The starting design is a nanobody (VHH) that sits against a largely helical face of its target, a ferredoxin from Actinomycetota. All structures and binding effects described here are computed, from predicted complexes and an assessment of their interfaces, rather than measured.

Target sequence: MTYVIGKECVDVVEKSCMQECPVDCIYEGARSMYINPDECVDCGACKLACRVEAIYWEGDLPEDELAHLADNAAFFEQVLPGRDAPLGTPGGASTVGRIGVDTPMVAGMPANESSNHRPENR

Starting nanobody: EVQLVESGGGLVQPGRSLTLSCAASGFTLSTYLMGWYRQAPGKQRELVAAIFRDFTRYADSVKGRFTISRDNAKNSIYLQMNSLRPEDTALYYCARYSVFRGGNPDVWGQGTQVTVSS

Here is the predicted structure of the unmutated complex.
Amino acid sequence: MTYVIGKECVDVVEKSCMQECPVDCIYEGARSMYINPDECVDCGACKLACRVEAIYWEGDLPEDELAHLADNAAFFEQVLPGRDAPLGTPGGASTVGRIGVDTPMVAGMPANESSNHRPENR
Amino acid sequence: EVQLVESGGGLVQPGRSLTLSCAASGFTLSTYLMGWYRQAPGKQRELVAAIFRDFTRYADSVKGRFTISRDNAKNSIYLQMNSLRPEDTALYYCARYSVFRGGNPDVWGQGTQVTVSS
């Protein structure tokens, strides 16, 4: 089981989630954040901390965000631009710092300035 | 070059079972979120089941009756459909989710027809 950072984080990158992760498994790209599914311990603190409600437990993912489940994993499993090997399981975001690049999916998403607003449930 | 090919559809009586297969070529299926969709006449295409690694998702209408699975060695996914109902009659599609267009499949098979009728 894992938590997933979805489209609401793109171009927002609020980062409260990083400080709340007990295993430091949330990594910064350029336009978004990524949770390593092999490091995540399913605690949910990141979801509670995220001010734009971009973080989902995998079982609660909306249908239109299912692709982010595979994309968060791909950030660590695929060779990102400017690198020679996949990130794998680095063992903590603080050990590697800001990655500064995105997966192809996130890099190709349109810019969205309205994502600065927290979604309303009403 | 990238292809999905469904098979295993047919005409069956209510309460019976079918297994659908989807063979992928031109890519490694295990690295993608994969799904089964269906479209009944006059209706919109709907997600039936999805799979990625050990994650699975089912439409409420099929939970407990349908099971999605993956065989990495055969580069294939399957849909085991039990306790079939007339409402399950549809053209069933295998789909691969895009790595470039969040939330939407980008590769579809041609579909396999499932008809559940007395």

Numbering is sequential along each chain and follows no antibody scheme. In the binder's CDR2, Phe52 rests on target Leu69, Ala70 and Ala73, and Phe55 on target Glu58, Leu66 and Leu69. In the same loop, Arg53 forms salt bridges with target Asp38 and Glu77, while Arg57 hydrogen-bonds to the target backbone at Glu58, Gly59 and Leu61. Leu33 of CDR1 meets target Leu66, and framework Leu47 meets target Glu63. In CDR3, Val99 shares a backbone hydrogen bond with target Met105, and Phe100 lies against target Pro104. Each trial mutates the baseline, the best binder design so far, and is compared with it.

Trial 1 combines p.Leu33Asp, p.Arg53Asp and p.Phe55Met, and predicted binding is far weaker. No reliable pose emerges, and no single mutation can be blamed. Plausibly, Asp33 is a poor partner for the nonpolar target Leu66, and Asp53 repels the target carboxylates that the arginine paired with.

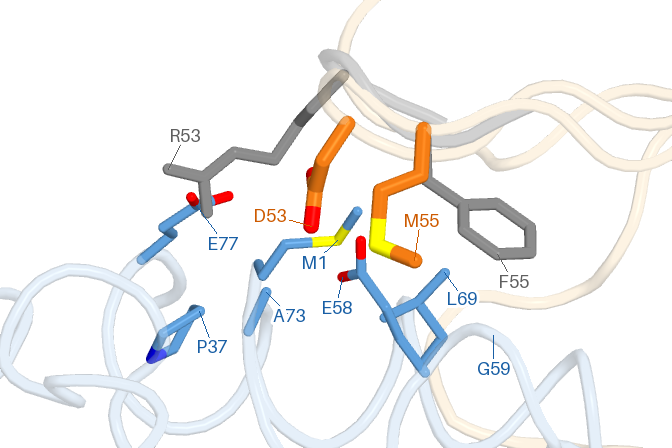
Binder p.Phe55Met and p.Arg53Asp, laid onto the earlier pose near target Glu58, Leu69 and Glu77, with old side chains gray, new ones orange and target residues blue. Only one of the repeated predictions is pictured each time, with dashes for its possible hydrogen bonds; only those that persist from model to model count as bonds in the text.

Trial 2, with p.Arg57Asn, p.Arg101Val and p.Gly102Met, ranks far lower. The variant cannot be placed with confidence. Asparagine may be too short to reach the target backbone as Arg57 does, but the CDR3 mutations, at residues that previously grazed target Met105, could also be responsible.

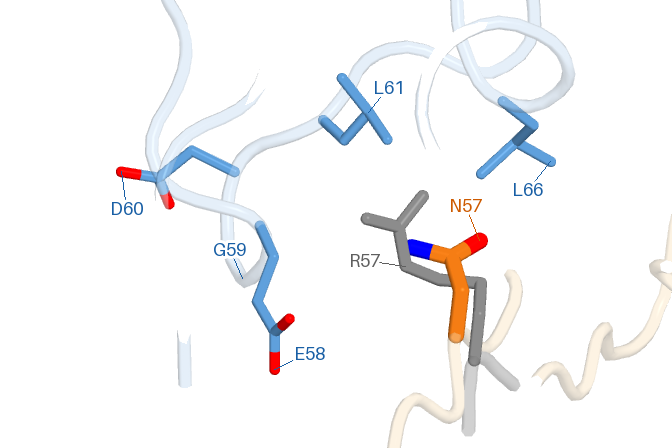
Binder p.Arg57Asn beside target Glu58, Gly59 and Leu61.

In trial 3, p.Tyr97Trp in CDR3 is predicted to be helpful. The tyrosine only brushes target Leu66, whereas tryptophan settles against target Ala67. Its larger ring probably reaches nonpolar helix surface that was left uncovered. Trp97 joins the baseline.

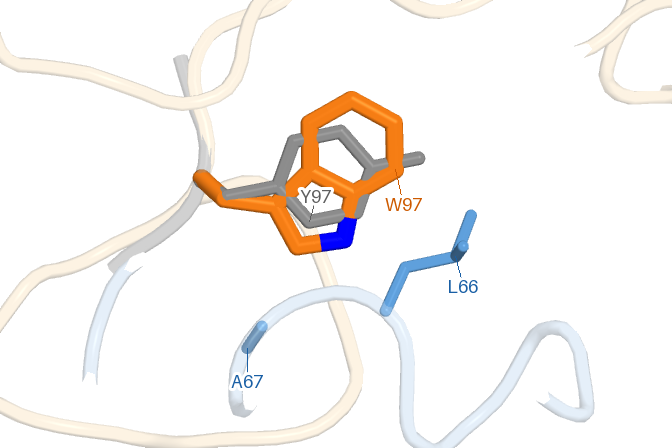
Binder p.Tyr97Trp with target Leu66 and Ala67.

Trial 4 introduces p.Phe100Glu and scores below the baseline. Packing against target Pro104 dwindles to light contact with that residue and Met105. A carboxylate is presumably a poor substitute for a nonpolar face against the proline ring.

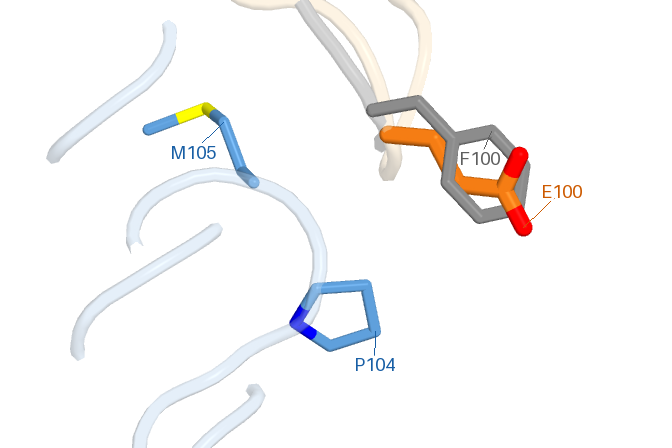
Binder p.Phe100Glu with target Pro104 and Met105.

With p.Gly103Phe in CDR3, trial 5 yields a far poorer predicted binder. Glycine skims target Glu63, Asp64 and Ala67, while phenylalanine presses against target His68, Met105 and Met109. The backbone hydrogen bond to target Met105 passes from binder Val99 to Phe100, which also gains contact with target Gln78. The bulky ring appears to displace the loop, at a cost that the added contacts do not repay.

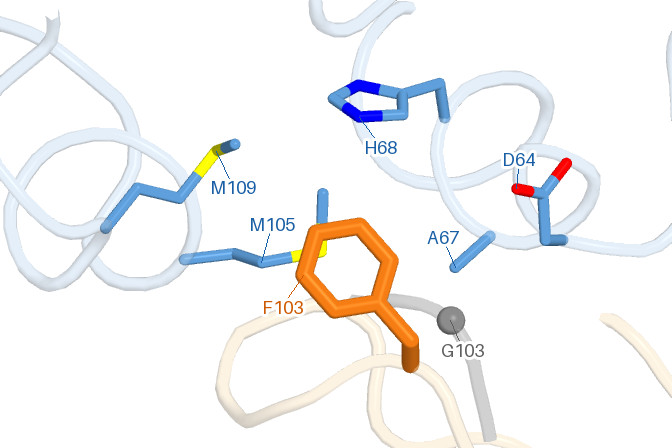
Binder p.Gly103Phe among target Ala67, His68, Met105 and Met109.

In trial 6, p.Asp54Arg is predicted to be harmless, ranking about level with the baseline. Neither side chain at this CDR2 position keeps a steady contact with the target, which may explain why reversing the charge matters so little. The baseline keeps Asp54.

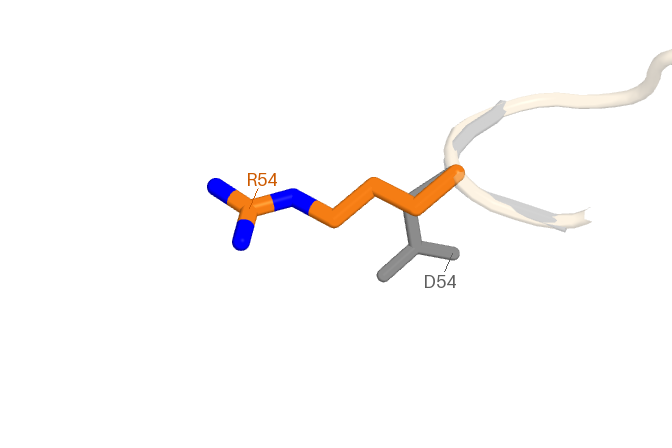
Binder p.Asp54Arg, with no target residue close enough to be drawn.

Trial 7 makes p.Trp97Val, and predicted binding is far weaker. The contact with target Ala67 disappears and nothing replaces it. Valine is hydrophobic but seems too short to span the gap to the helix.

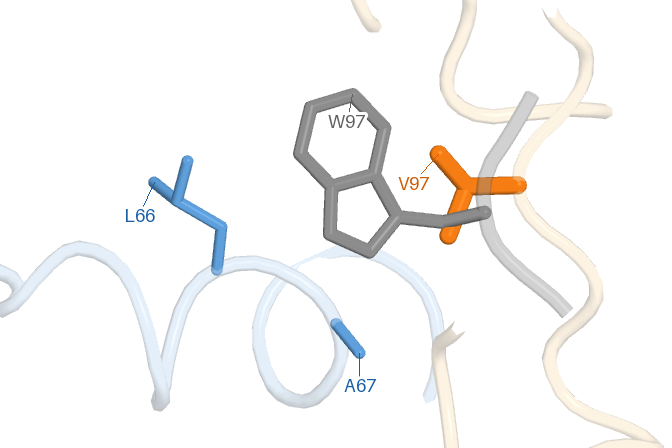
Binder p.Trp97Val with target Leu66 and Ala67.

Trial 8, p.Gly103Thr, ranks lower. Threonine turns the glycine's glancing contacts into packing against target Ala67 and Met105, but binder Val99 again loses its backbone hydrogen bond. Together with the phenylalanine result, this suggests that a side chain here disturbs the seating of CDR3.

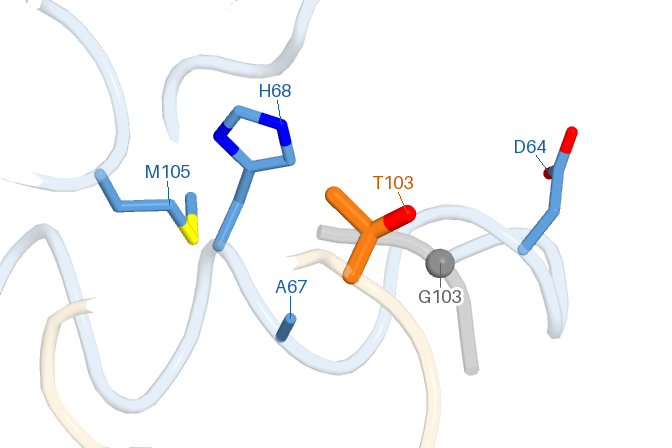
Binder p.Gly103Thr among target Asp64, Ala67, His68 and Met105.

Trial 9 brings together p.Arg53Tyr, p.Arg101Val and p.Gly103Lys, and scores far below the baseline. There is no dependable pose to interpret. Tyrosine cannot form the salt bridges to target Asp38 and Glu77, and lysine adds bulk at a sensitive glycine, but the effects of the three mutations cannot be separated.

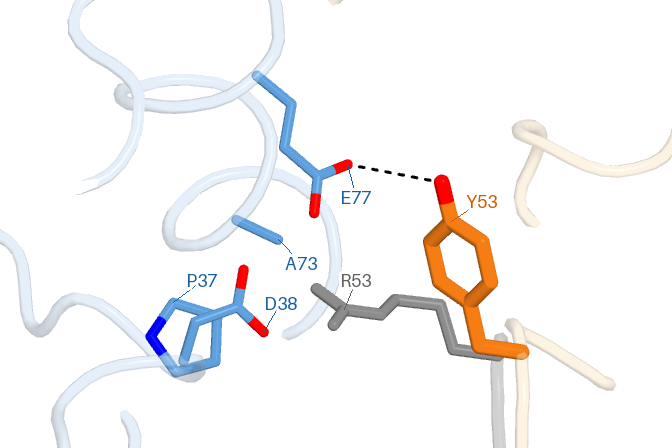
Binder p.Arg53Tyr near target Pro37, Asp38 and Glu77.

In trial 10, p.Arg101Ser is predicted to be very harmful. Arg101 of CDR3 only grazes target Met105, yet the variant has no reliable pose, so the contacts do not explain the result. One possibility is that the positive charge favors association with this acidic target at longer range.

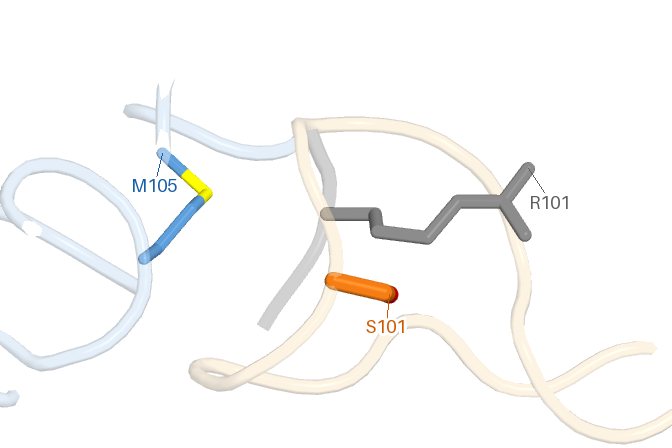
Binder p.Arg101Ser beside target Met105.

Trial 11, p.Val99Leu, gives a better predicted binder. In place of the valine's backbone hydrogen bond, leucine makes light contacts with target Ala70, Ala74, Pro104 and Met105. The longer side chain may better fill the nonpolar space between these helices, although such faint contacts are only a partial explanation. Leu99 is carried forward with Trp97.

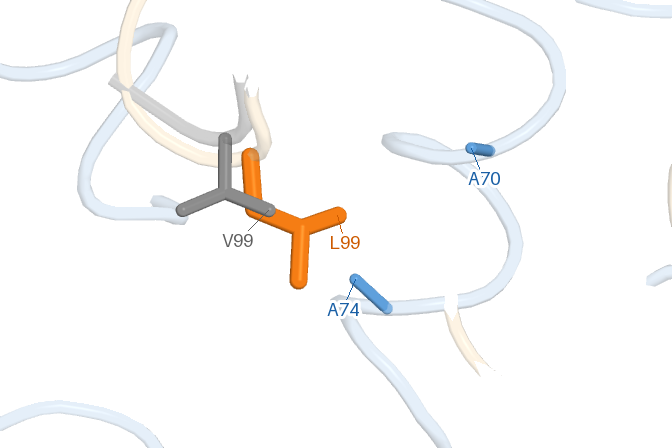
Binder p.Val99Leu with target Ala70 and Ala74.

For p.Phe55Leu in trial 12, predicted binding is weaker. Leucine keeps target Glu58 and Leu69 but exchanges Leu66 for Thr2. Binder Arg57 loses its hydrogen bond to the target Glu58 backbone and leans on target Gly59, while binder Leu47 reaches target Leu66 and binder Thr56 gains a backbone hydrogen bond to target Glu58. These adjustments apparently fail to make up for the aromatic ring.

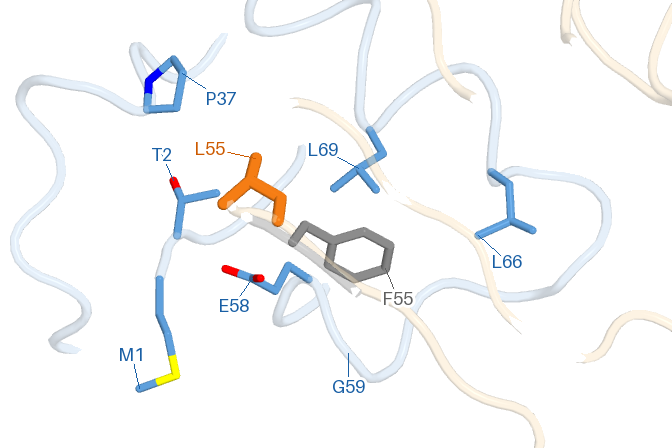
Binder p.Phe55Leu among target Thr2, Glu58, Leu66 and Leu69.

Trial 13, p.Phe100Val, leaves predicted binding about unchanged. Valine rests on target Pro104 as phenylalanine does, suggesting that this contact needs nonpolar surface but not necessarily a ring. Phe100 stays in the baseline.

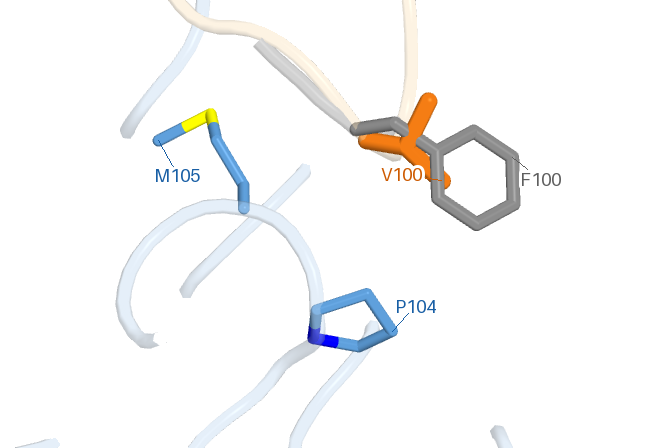
Binder p.Phe100Val with target Pro104 and Met105.

Trial 14 combines p.Asp54Glu, p.Arg57Lys and p.Arg101Lys, and ranks lower even though every charge is conserved. Binder position 54 loses a faint contact with target Met1, and position 101 one with target Ala67. Lys57 lies against target Leu66 and no longer hydrogen-bonds to the target backbone. Losing the branched array of donors on Arg57 is a likely cause, though this trial does not isolate it.

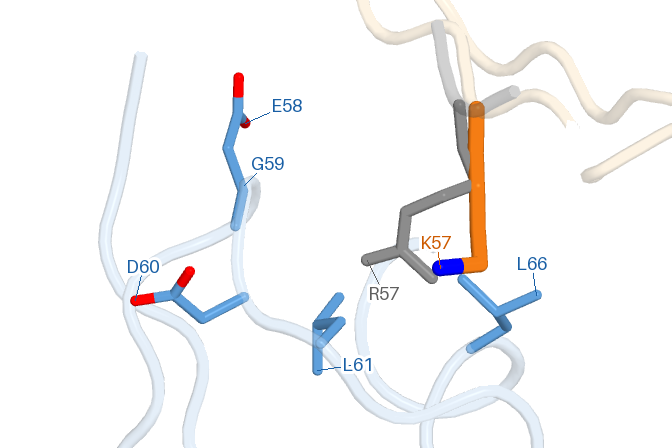
Binder p.Arg57Lys near target Glu58, Gly59, Leu61 and Leu66.

In trial 15, p.Trp97Met scores far below the baseline. Tryptophan by now covers both Leu66 and Ala67 of the target, whereas methionine holds no steady contact. As with valine, hydrophobicity alone seems insufficient without the broad, rigid ring.

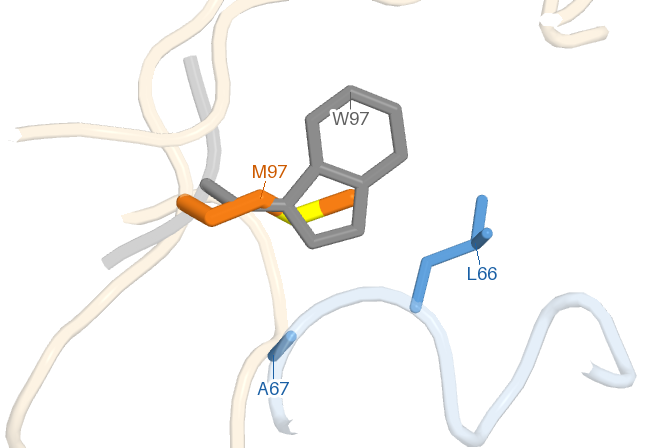
Binder p.Trp97Met with target Leu66 and Ala67.

The mutation in trial 16, p.Phe55Asp, is predicted to be very harmful. Aspartate gives up target Leu66 and Leu69 and sits against the like charge of target Glu58, whose backbone also loses its bond to binder Arg57. Repulsion probably compounds the loss of nonpolar packing.

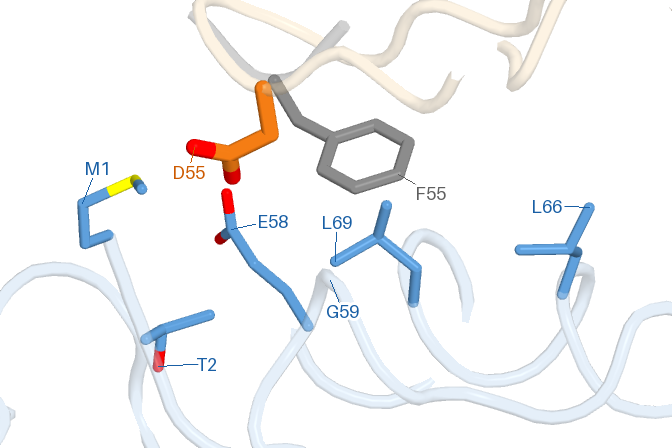
Binder p.Phe55Asp near target Glu58, Leu66 and Leu69.

Trial 17 combines p.Asp54Arg, p.Phe100Tyr and p.Gly102Pro, and predicted binding is stronger. Arg54, like the aspartate, only brushes target Met1, and Tyr100 preserves the packing against target Pro104. Where Gly102 skimmed target Ala67 and Met105, proline nestles against Met105 and Met109, and binder Leu99 now rests on target Ala70. Proline may add nonpolar contact while stiffening CDR3, and p.Asp54Arg alone made little difference earlier, but the gain can be assigned only to the set. All three mutations enter the baseline.

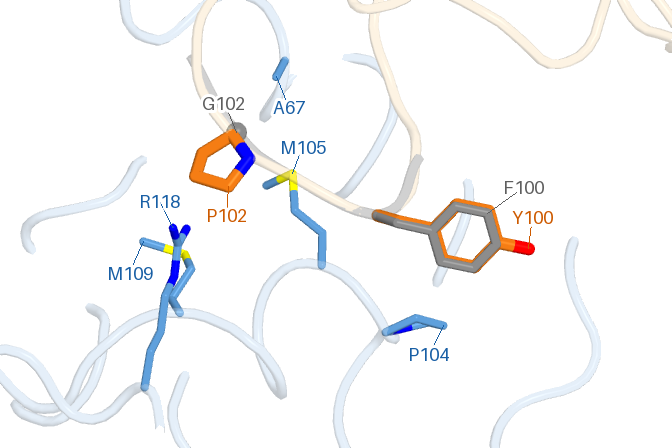
Binder p.Gly102Pro and p.Phe100Tyr with target Ala67, Pro104, Met105 and Met109.

Trial 18, p.Phe55Arg, produces a far poorer predicted binder. Arginine forms a salt bridge with target Glu58, contacts target Thr2 and Pro37, and hydrogen-bonds to the backbone of that proline. However, it leaves target Leu66 and Leu69, and binder Leu99 loses its packing against target Ala70. Covering the leucines appears to be worth more than these polar interactions.

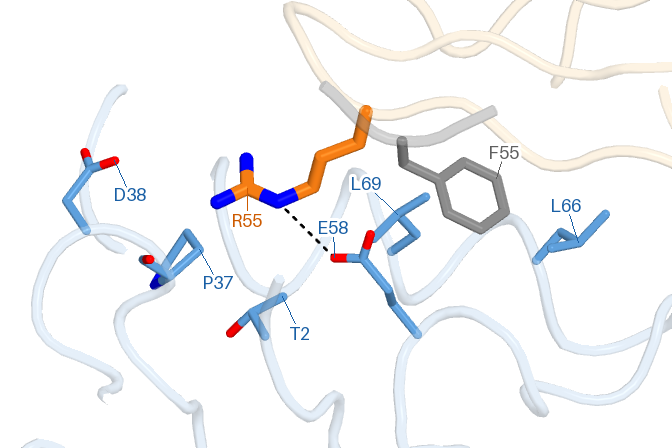
Binder p.Phe55Arg among target Thr2, Pro37, Glu58, Leu66 and Leu69.

Trial 19, with p.Leu33Asp, p.Phe55Tyr and p.Pro102Leu, ranks far lower. No trustworthy pose is obtained. All three original residues lie against nonpolar target side chains, and a charge beside target Leu66 is a plausible liability, but the trial gives no separate verdict on any mutation.

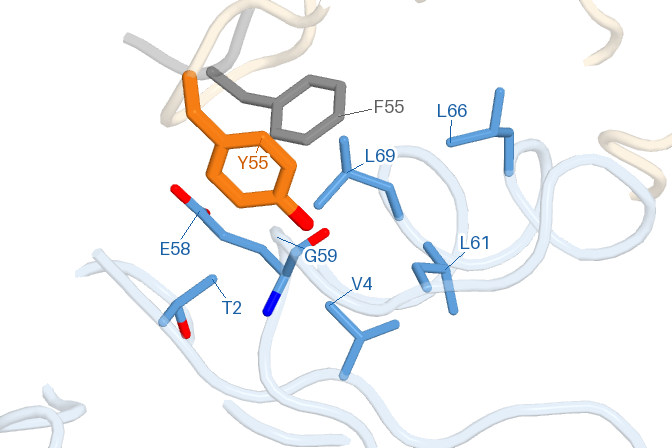
Binder p.Phe55Tyr, laid onto the earlier pose near target Glu58, Leu66 and Leu69.

The best design overall is that of trial 17, carrying p.Asp54Arg, p.Tyr97Trp, p.Val99Leu, p.Phe100Tyr and p.Gly102Pro. It ranks far above the starting design, and its interface is predicted with confidence.

Final nanobody: EVQLVESGGGLVQPGRSLTLSCAASGFTLSTYLMGWYRQAPGKQRELVAAIFRRFTRYADSVKGRFTISRDNAKNSIYLQMNSLRPEDTALYYCARWSLYRPGNPDVWGQGTQVTVSS

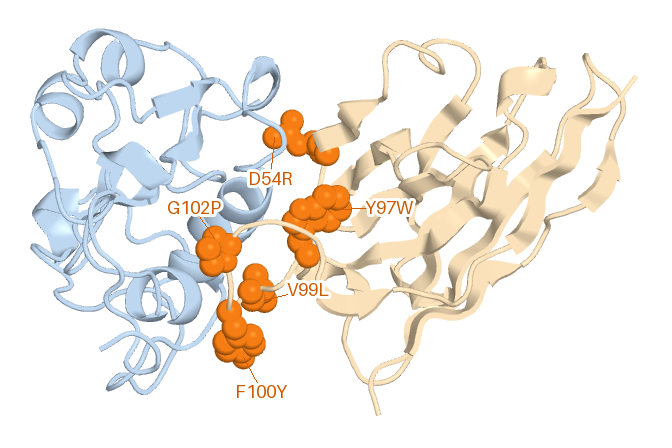
The whole final complex, with the target pale blue, the binder pale orange and side chains that differ from the start as orange spheres.

Against this ferredoxin, the predictions favor a binder that covers the nonpolar helix face from target Leu66 to Ala73 and meets its acidic rim with arginines. The clearest preferences in the binder are for the broad rings of Phe55 and Trp97, with leucine preferred to valine at 99. Binder Leu33, Leu47 and Phe52 complete the packing, although none is tested alone. At the rim, binder Arg53 pairs with target Asp38 and Glu77, and binder Arg57 bonds to the target backbone; support for both comes from contacts and combined mutations. Near target Pro104, Met105 and Met109, the favored CDR3 has a nonpolar or aromatic residue at 100, arginine at 101, glycine at 103 and, less certainly, proline at 102. Binder position 54 appears tolerant.

The predictions disfavor either charge at binder position 55, smaller side chains at 55 or 97, glutamate at 100, serine at 101 and added bulk at 103. Extra contacts are not expected to strengthen binding if they come at the cost of the nonpolar packing or the seating of CDR3.